Researcher: The target is an SGNH/GDSL hydrolase family protein from the Burkholderia cepacia complex.

Target sequence: MKKILLLASTLIASPAFAALPDCYIYGDSIAQGVSQYLPHCRSNTQVGISSKGAMDKFGFETKAKEKAVIVSLGSNDSNPKQTVSILRDIITRAHASGAQKVFLILPAEQGRHDTIKKSLEGRATLLPIRKLSTDNIHPTEKGYQDLANQVKKS

Starting minibinder: QDYAGLSPKERRLAELKAELEEILRQASEVWEEQVAAGGNDEALEAEIQRLIAEAGRVFDEIEAVEQ

Computed backbone of the complex, before any changes:
């Protein structure tokens, strides 16, 4: 597990632009990294959060205009059966609330990658991490940009 | 393991990253054992939790050294 402090700009311009987001980013530090490259998406992210932790802390609810949901979870989980069950529940809730596209970022760690891929392919659009940092957990900055670009192009 | 020409800081970072890589390898192995056990083995679950905590500690130390 990587606890990246993404040093987001601490000087946020105050003018609020009231465009409703059409995307929702949900999950752990990898989701948080992607959110820096999709800044208009609504997000619920926390470094080090497990799938159960995310559901306990944030719940899961999309808003009517959010047609895309982007999820990264599993890297901090300790029970594969629970991981699959929660991710399936999230995907089901997203589609039931009107999401047209659900993206699921596959953890880089092989066991979690394979568990999630086998269990959830066909239920969501699976995004592998293609540019991995030297910690073998997190994308590089170009890896985060790549994931965000895959979402934008869909 | 080629540390030739590395400063003490660079050597420490390389050692920490190697430690993290080994922790992650072990975590993957235990996860696959838990998959084979159907997610029902409490000892394997506890071991995965321990490895996650250990990885977090090593990651925090890497960040501290990089500062």
């Amino acid at each position: 597990m990587k606890k990246i402090l993404l040093l987001a700009s601490t000087l946020i311009a105050s003018p609020a632009f009231a465009a409703l987001p059409d995307c929702y980013i949900y999950g752990d530090s990898i989701a948080q990294g992607v959110s820096q490259y999709l800044p208009h998406c609504r997000s619920n992210t926390q470094v080090g959060i497990s799938s159960k932790g995310a559901m306990d802390k944030f719940g899961f609810e999309t808003k009517a205009k959010e047609k895309a949901v982007i999820v990264s979870l599993g890297s901090n989980d300790s029970n594969p059966k629970q991981t699959v069950s929660i991710l399936r529940d999230i995907i089901t809730r997203a589609h039931a609330s009107g999401a047209q596209k659900v993206f699921l970022i596959l953890p880089a760690e092989q066991g979690r990658h394979d568990t999630i891929k086998k269990s959830l392919e066909g239920r969501a659009t699976l995004l592998p991490i293609r540019k991995l940092s030297t910690d073998n957990i997190h994308p590089t900055e170009k890896g985060y940009q790549d994931l965000a670009n895959q979402v934008k192009k869909s | 393991q080629d540390y030739a020409g590395l400063s003490p800081k660079e050597r420490r970072l390389a050692e920490l990253k190697a430690e993290l890589e080994e922790i992650l390898r072990q975590a993957s192995e235990v996860w696959e054992e838990q998959v084979a056990a159907g997610g029902n083995d409490e000892a394997l679950e506890a071991e995965i939790q321990r490895l996650i905590a250990e990885a977090g500690r090593v990651f925090d130390e890497i960040e501290a050294v990089e500062q």

Modeller: All structures and outcomes here are model predictions, so experiments could show something different.

Researcher: Would E45D in the binder be considered an affinity-maturing change?

Modeller: No, it erodes predicted affinity. E45, on the binder's second helix, packs against and hydrogen-bonds to target S78. The shorter aspartate makes these contacts with target N79 instead, and binder S28 loses a backbone hydrogen bond to target E109. Glutamate's reach probably suits this loop better, so the starting design remains the template.

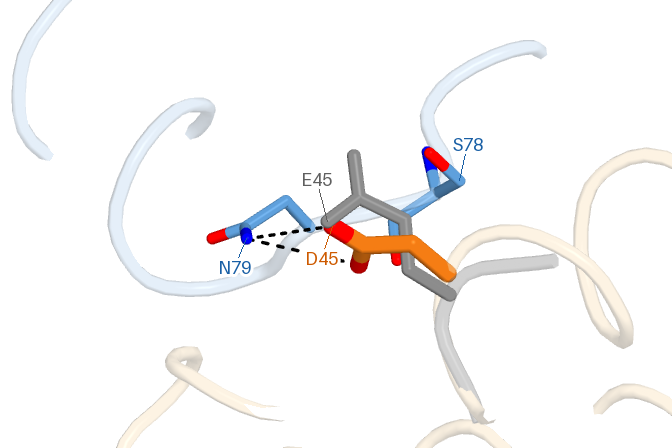
E45D beside target S78 and N79, with the old side chain gray, the new one orange and target residues blue. Throughout, dashed lines are the polar contacts of just the one model drawn; the text counts only contacts that most of the models share.

Researcher: Does the W31Y+I48Y variant enhance binding?

Modeller: No, predicted binding falls sharply, and the binder has no reliable placement. W31, on the first helix, lies against target residues D77 to P80, G111, R112 and T115, hydrogen-bonding to T115 and the G111 backbone. Binder I48 rests on target S78. Tyrosine may fill the tryptophan's site poorly or crowd position 48, but the effects cannot be separated.

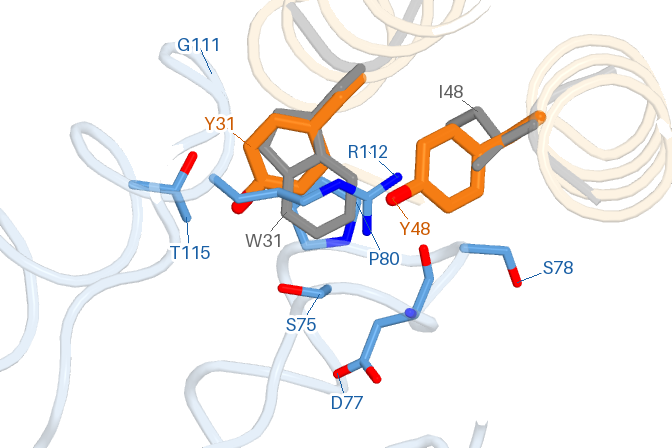
W31Y+I48Y overlaid on the template's pose, near target S78, P80, G111, R112 and T115.

Researcher: Would you expect E32V to destabilise the complex?

Modeller: No, the complex is likely stabilised. E32, on the first helix, puts a negative charge near target D114, whereas valine is neutral and only grazes target G111. Relief of that repulsion plausibly outweighs the loss of hydrogen bonds from binder S28 and E45 to target E109 and S78. This variant becomes the template.

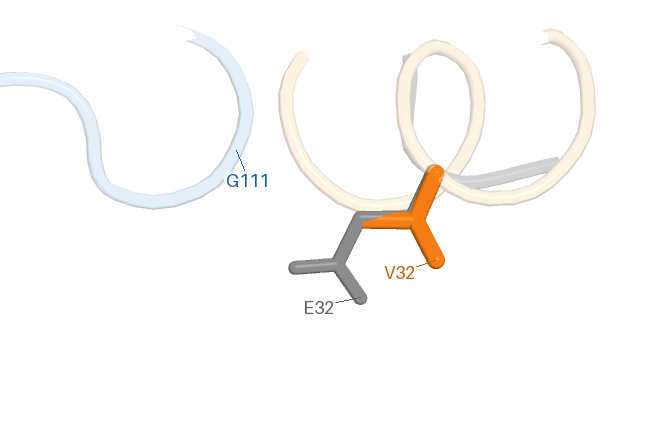
E32V beside target G111.

Researcher: N40D: good idea or bad idea for binding?

Modeller: Neither, really. Predicted binding holds about steady. N40, in the loop between the binder's helices, just brushes target K81, while aspartate packs against it and forms a salt bridge. Binder G39 also switches its backbone hydrogen bond from target N79 to K81. The charge pair may gain little over contact with water, and the template keeps N40.

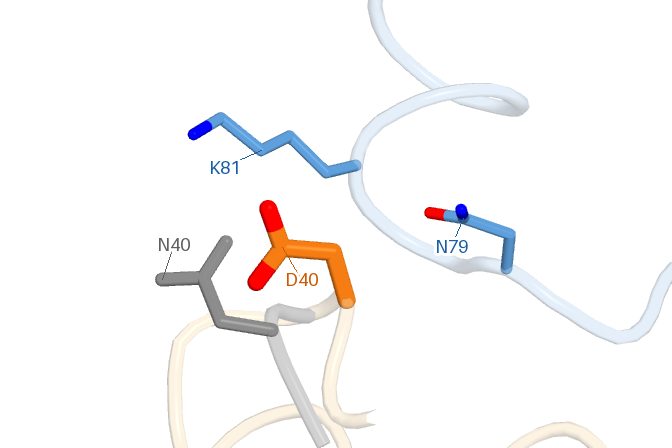
N40D beside target N79 and K81.

Researcher: Would I48V count as maturing affinity?

Modeller: No, computed affinity declines. Both side chains pack from the second helix onto target S78. Binder Q34 gains a hydrogen bond to that serine's backbone, while binder G39 loses its bond to target N79. This trade does not clearly explain the decline, though valine's poorer fit to helical geometry may contribute. I48 stays.

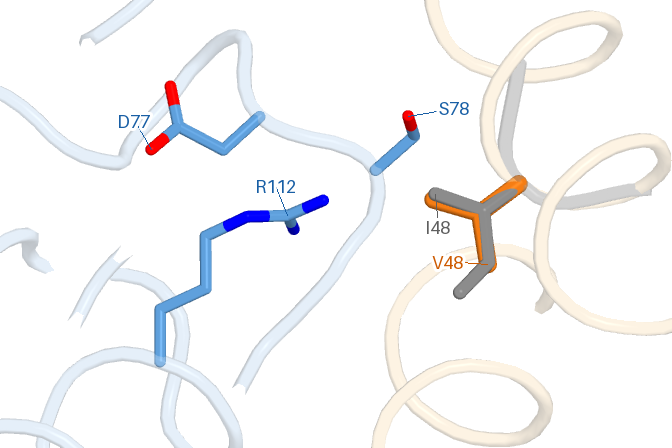
I48V among target D77, S78 and R112.

Researcher: Does N40Q enhance binding?

Modeller: No, it reduces modelled binding. Glutamine is longer than asparagine but still only skims target K81, and binder G39 loses its backbone hydrogen bond to target N79. Shorter side chains may suit the shape of this binder loop, which would also fit aspartate being tolerated. The template is unchanged.

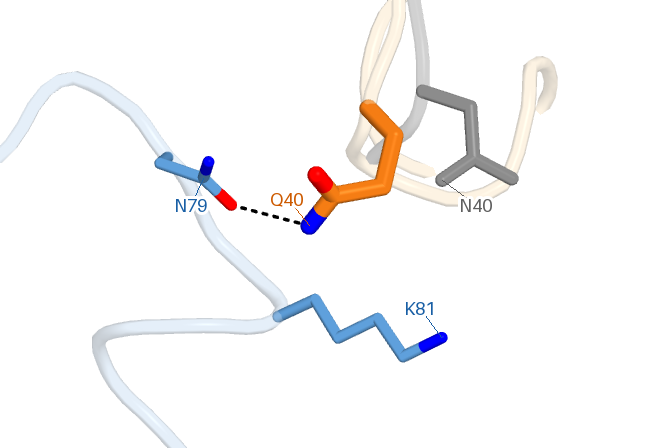
N40Q near target N79 and K81.

Researcher: Would you expect I52R to destabilise the complex?

Modeller: Yes, the prediction is a large loss of stability. I52, on the second helix, packs against target N76 and D77, whereas arginine makes only glancing contact with target S75 and N76. Hydrogen bonds from binder S28 to target E109 and from binder E45 to target N79 also disappear. Here arginine seems to give up packing without finding a partner for its charge, and I52 stays.

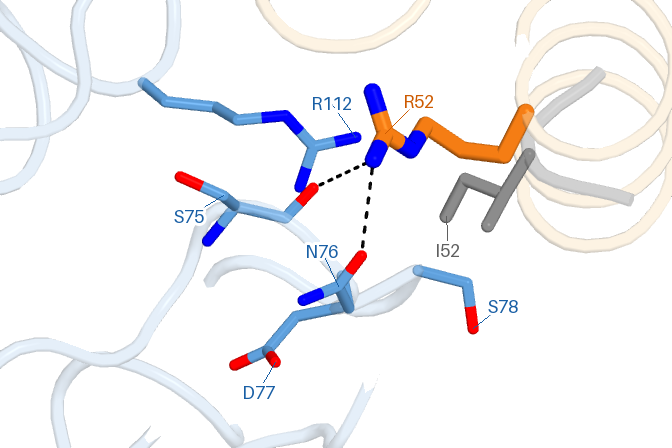
I52R near target S75, N76, D77, S78 and R112.

Researcher: Is W31Q a good or bad idea for binding?

Modeller: A bad idea: predicted binding drops steeply, with no dependable pose. Glutamine can donate hydrogen bonds, but it lacks the broad ring system that spans the target's D77 to P80 loop and G111 to T115 helix. This single mutation suggests that the tryptophan anchors the interface, and the template retains it.

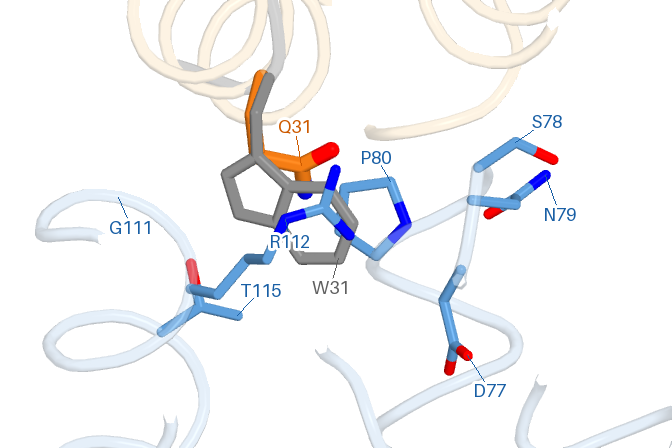
W31Q overlaid on the template's pose, among target D77, N79, P80, G111, R112 and T115.

Researcher: Would L20P be an affinity-maturing change?

Modeller: No, it severely erodes predicted affinity and leaves the binder's position uncertain. L20 makes only light contact with target D135, so lost packing is an unlikely explanation. Proline lacks the backbone NH that a helix needs and probably distorts the first helix, which carries W31. L20 stays.

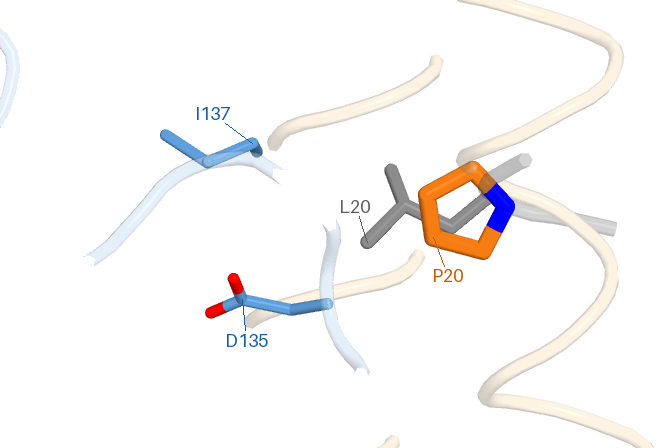
L20P overlaid on the template's pose, near target D135 and I137.

Researcher: Does the I48A variant enhance binding?

Modeller: Yes, it enhances predicted binding. Alanine still packs on target S78. Binder L20 now reaches target I137, binder W31 reaches target T83, and binder Q34 hydrogen-bonds to the target's S78 backbone, although binder Q49 loses its bond to that serine. Since valine fares worse than isoleucine, size alone is not the explanation. Alanine is both small and helix-favoring, which may let the binder settle more snugly. The template now carries E32V+I48A.

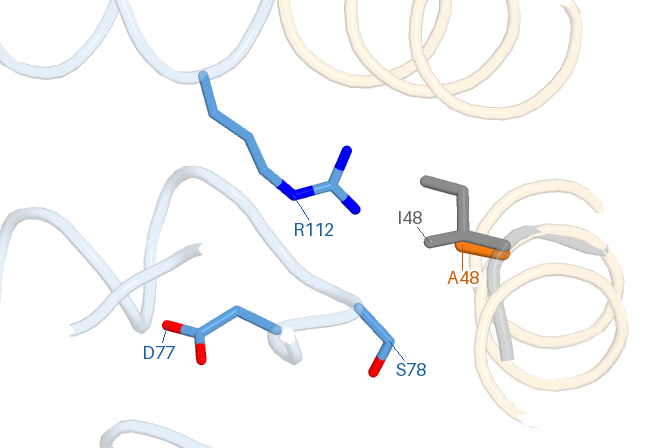
I48A among target D77, S78 and R112.

Researcher: Would you expect G39K+A48V to destabilise the complex?

Modeller: Yes, it is likely to be greatly destabilised, and no convincing pose emerges. In the template, loop residue G39 lightly touches target N79 and K81, and A48 sits on target S78. Lysine could strain the loop or repel target K81, while valine adds branching at the serine contact. This pair cannot show how much each contributes, and neither is kept.

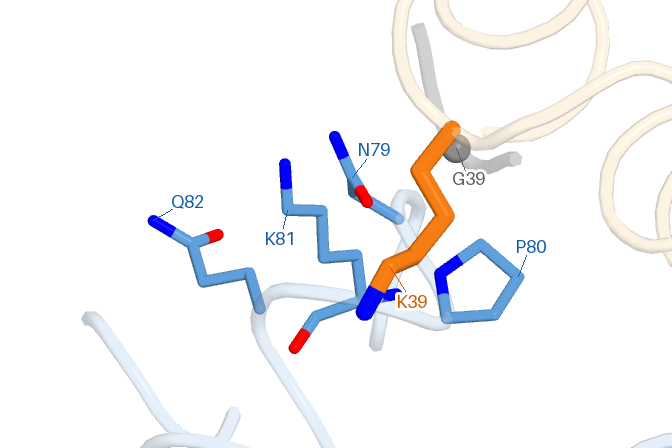
G39K overlaid on the template's pose, near target N79, P80, K81 and Q82.

Researcher: K17L+S28D: good idea or bad idea for binding?

Modeller: Good idea, as predicted affinity rises. Both positions lie on the first helix. Leucine replaces the lysine's hydrogen bond to target T134 with packing on target T134 and D135. Aspartate keeps the serine's hydrogen bond to the target's G111 backbone but gives up its contacts with target E109. Elsewhere, binder N40 gains a hydrogen bond to target K81, and binder F59 takes over from L20 on target I137. The new packing may help, but neither mutation can be credited alone. Both join the template.

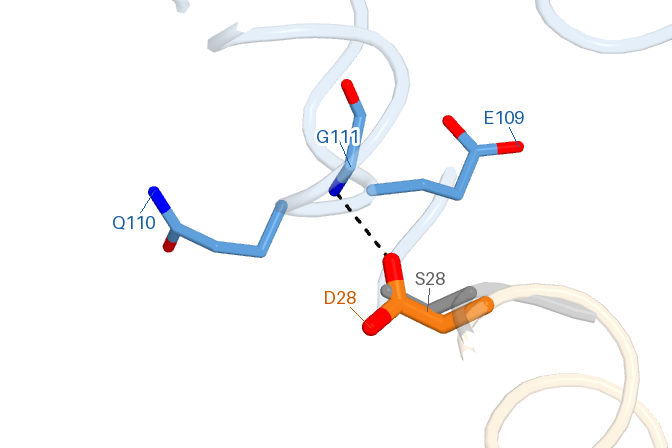
S28D beside target E109, Q110 and G111.

Researcher: On this template, would I52R mature affinity?

Modeller: No, predicted affinity stays roughly flat. Isoleucine packs on target N76, D77 and S78. Arginine keeps the N76 contact, hydrogen-bonds to the target's S75 backbone and forms a salt bridge with target E109. However, it also approaches the positive target R112, and binder W31, E45 and F59 each lose some packing. Gains and losses appear to cancel. The contrast with its earlier large penalty suggests that arginine's effect depends on the surrounding mutations. I52 stays.

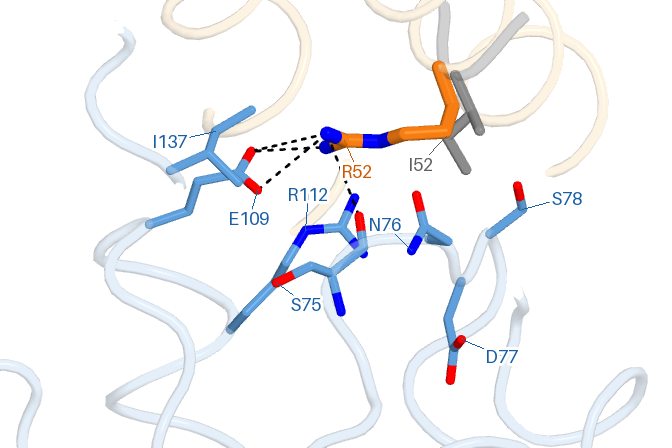
I52R among target S75, N76, E109 and R112.

Researcher: Does Q34K enhance binding?

Modeller: No, modelled binding is much weaker, and the binder has no trustworthy placement. From the first helix, Q34 packs on target P80 and hydrogen-bonds to the target's S78 backbone. Lysine may reproduce that geometry poorly and bring a charge where a neutral amide fits, though without a pose this is only an inference. Q34 is retained.

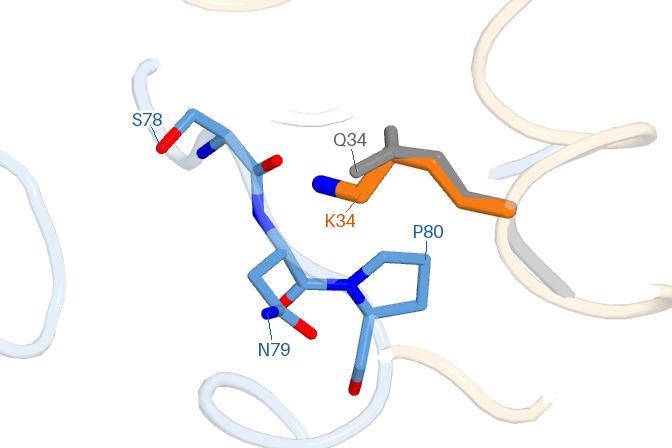
Q34K overlaid on the template's pose, near target S78, N79 and P80.

Researcher: Would you expect F59P to destabilise the complex?

Modeller: Yes, it is predicted to destabilise it greatly. F59, late in the second helix, covers target D135, I137 and H138. Proline makes no lasting contact with the target, and binder L17 also comes away from target D135. Losing the aromatic ring and disturbing the helix could both matter. The template keeps F59.

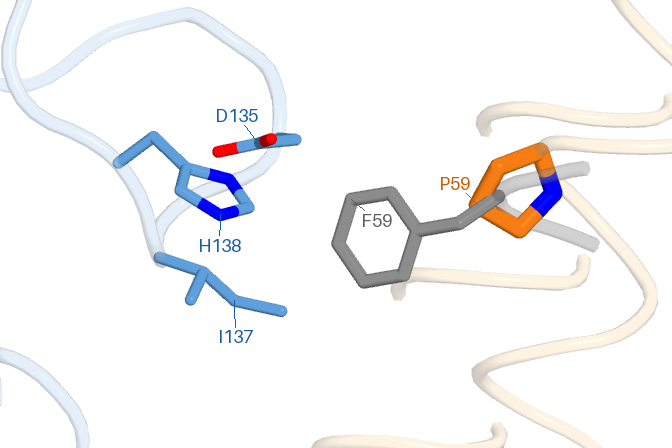
F59P near target D135, I137 and H138.

Researcher: And A48V alone: good or bad for binding?

Modeller: Bad, with a large drop in predicted binding. Alanine packs on target S78, but with valine the binder shifts and position 48 has no consistent target contact. Binder W31 loses target T83, and binder N40 loses its hydrogen bond to target K81. A branched side chain seems poorly accommodated in this close fit, so A48 stays.

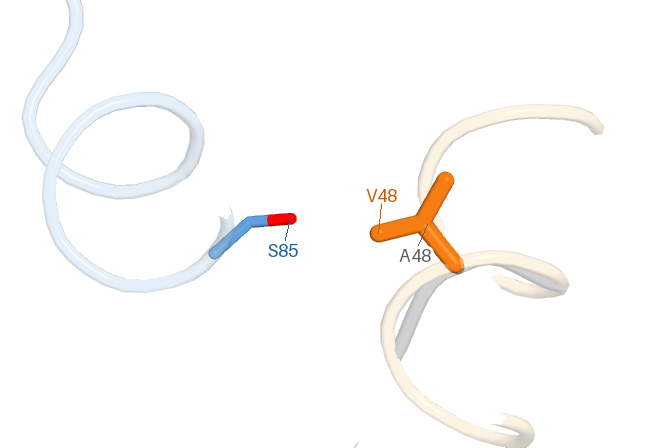
A48V with the template overlaid on the variant's pose, near target S85.

Researcher: Which design comes out best overall?

Modeller: The template carrying K17L+S28D+E32V+I48A. It is predicted to bind far better than the starting design, with a confidently modelled interface.

Final sequence: QDYAGLSPKERRLAELLAELEEILRQADEVWVEQVAAGGNDEALEAEAQRLIAEAGRVFDEIEAVEQ

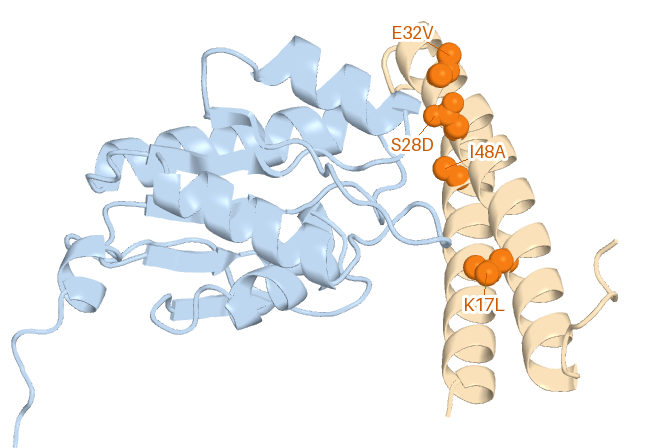
The final complex, with the target pale blue, the binder pale orange and side chains that differ from the start as orange spheres.

Researcher: What does this target want from a binder?

Modeller: The predictions favor a tryptophan at binder position 31, bridging the target's D77 to P80 loop and G111 to T115 helix. Along that loop, they favor a neutral glutamine at 34, the longer acid at 45 and a small, helix-friendly alanine at 48. Isoleucine serves at 52, where arginine at best breaks even. The binder's own loop does well with glycine at 39 and a short polar residue at 40.

Position 32, near target D114, does better with valine than with a negative charge. At the target's T134 to H138 patch, the best design presents hydrophobic L17, L20, L24 and F59, although the support for L17 comes only together with D28.

The predictions argue against replacing W31, shortening E45, lengthening N40, placing lysine at 34 or valine at 48, and putting proline into either helix. They also suggest that a new salt bridge is not enough by itself to improve the fit.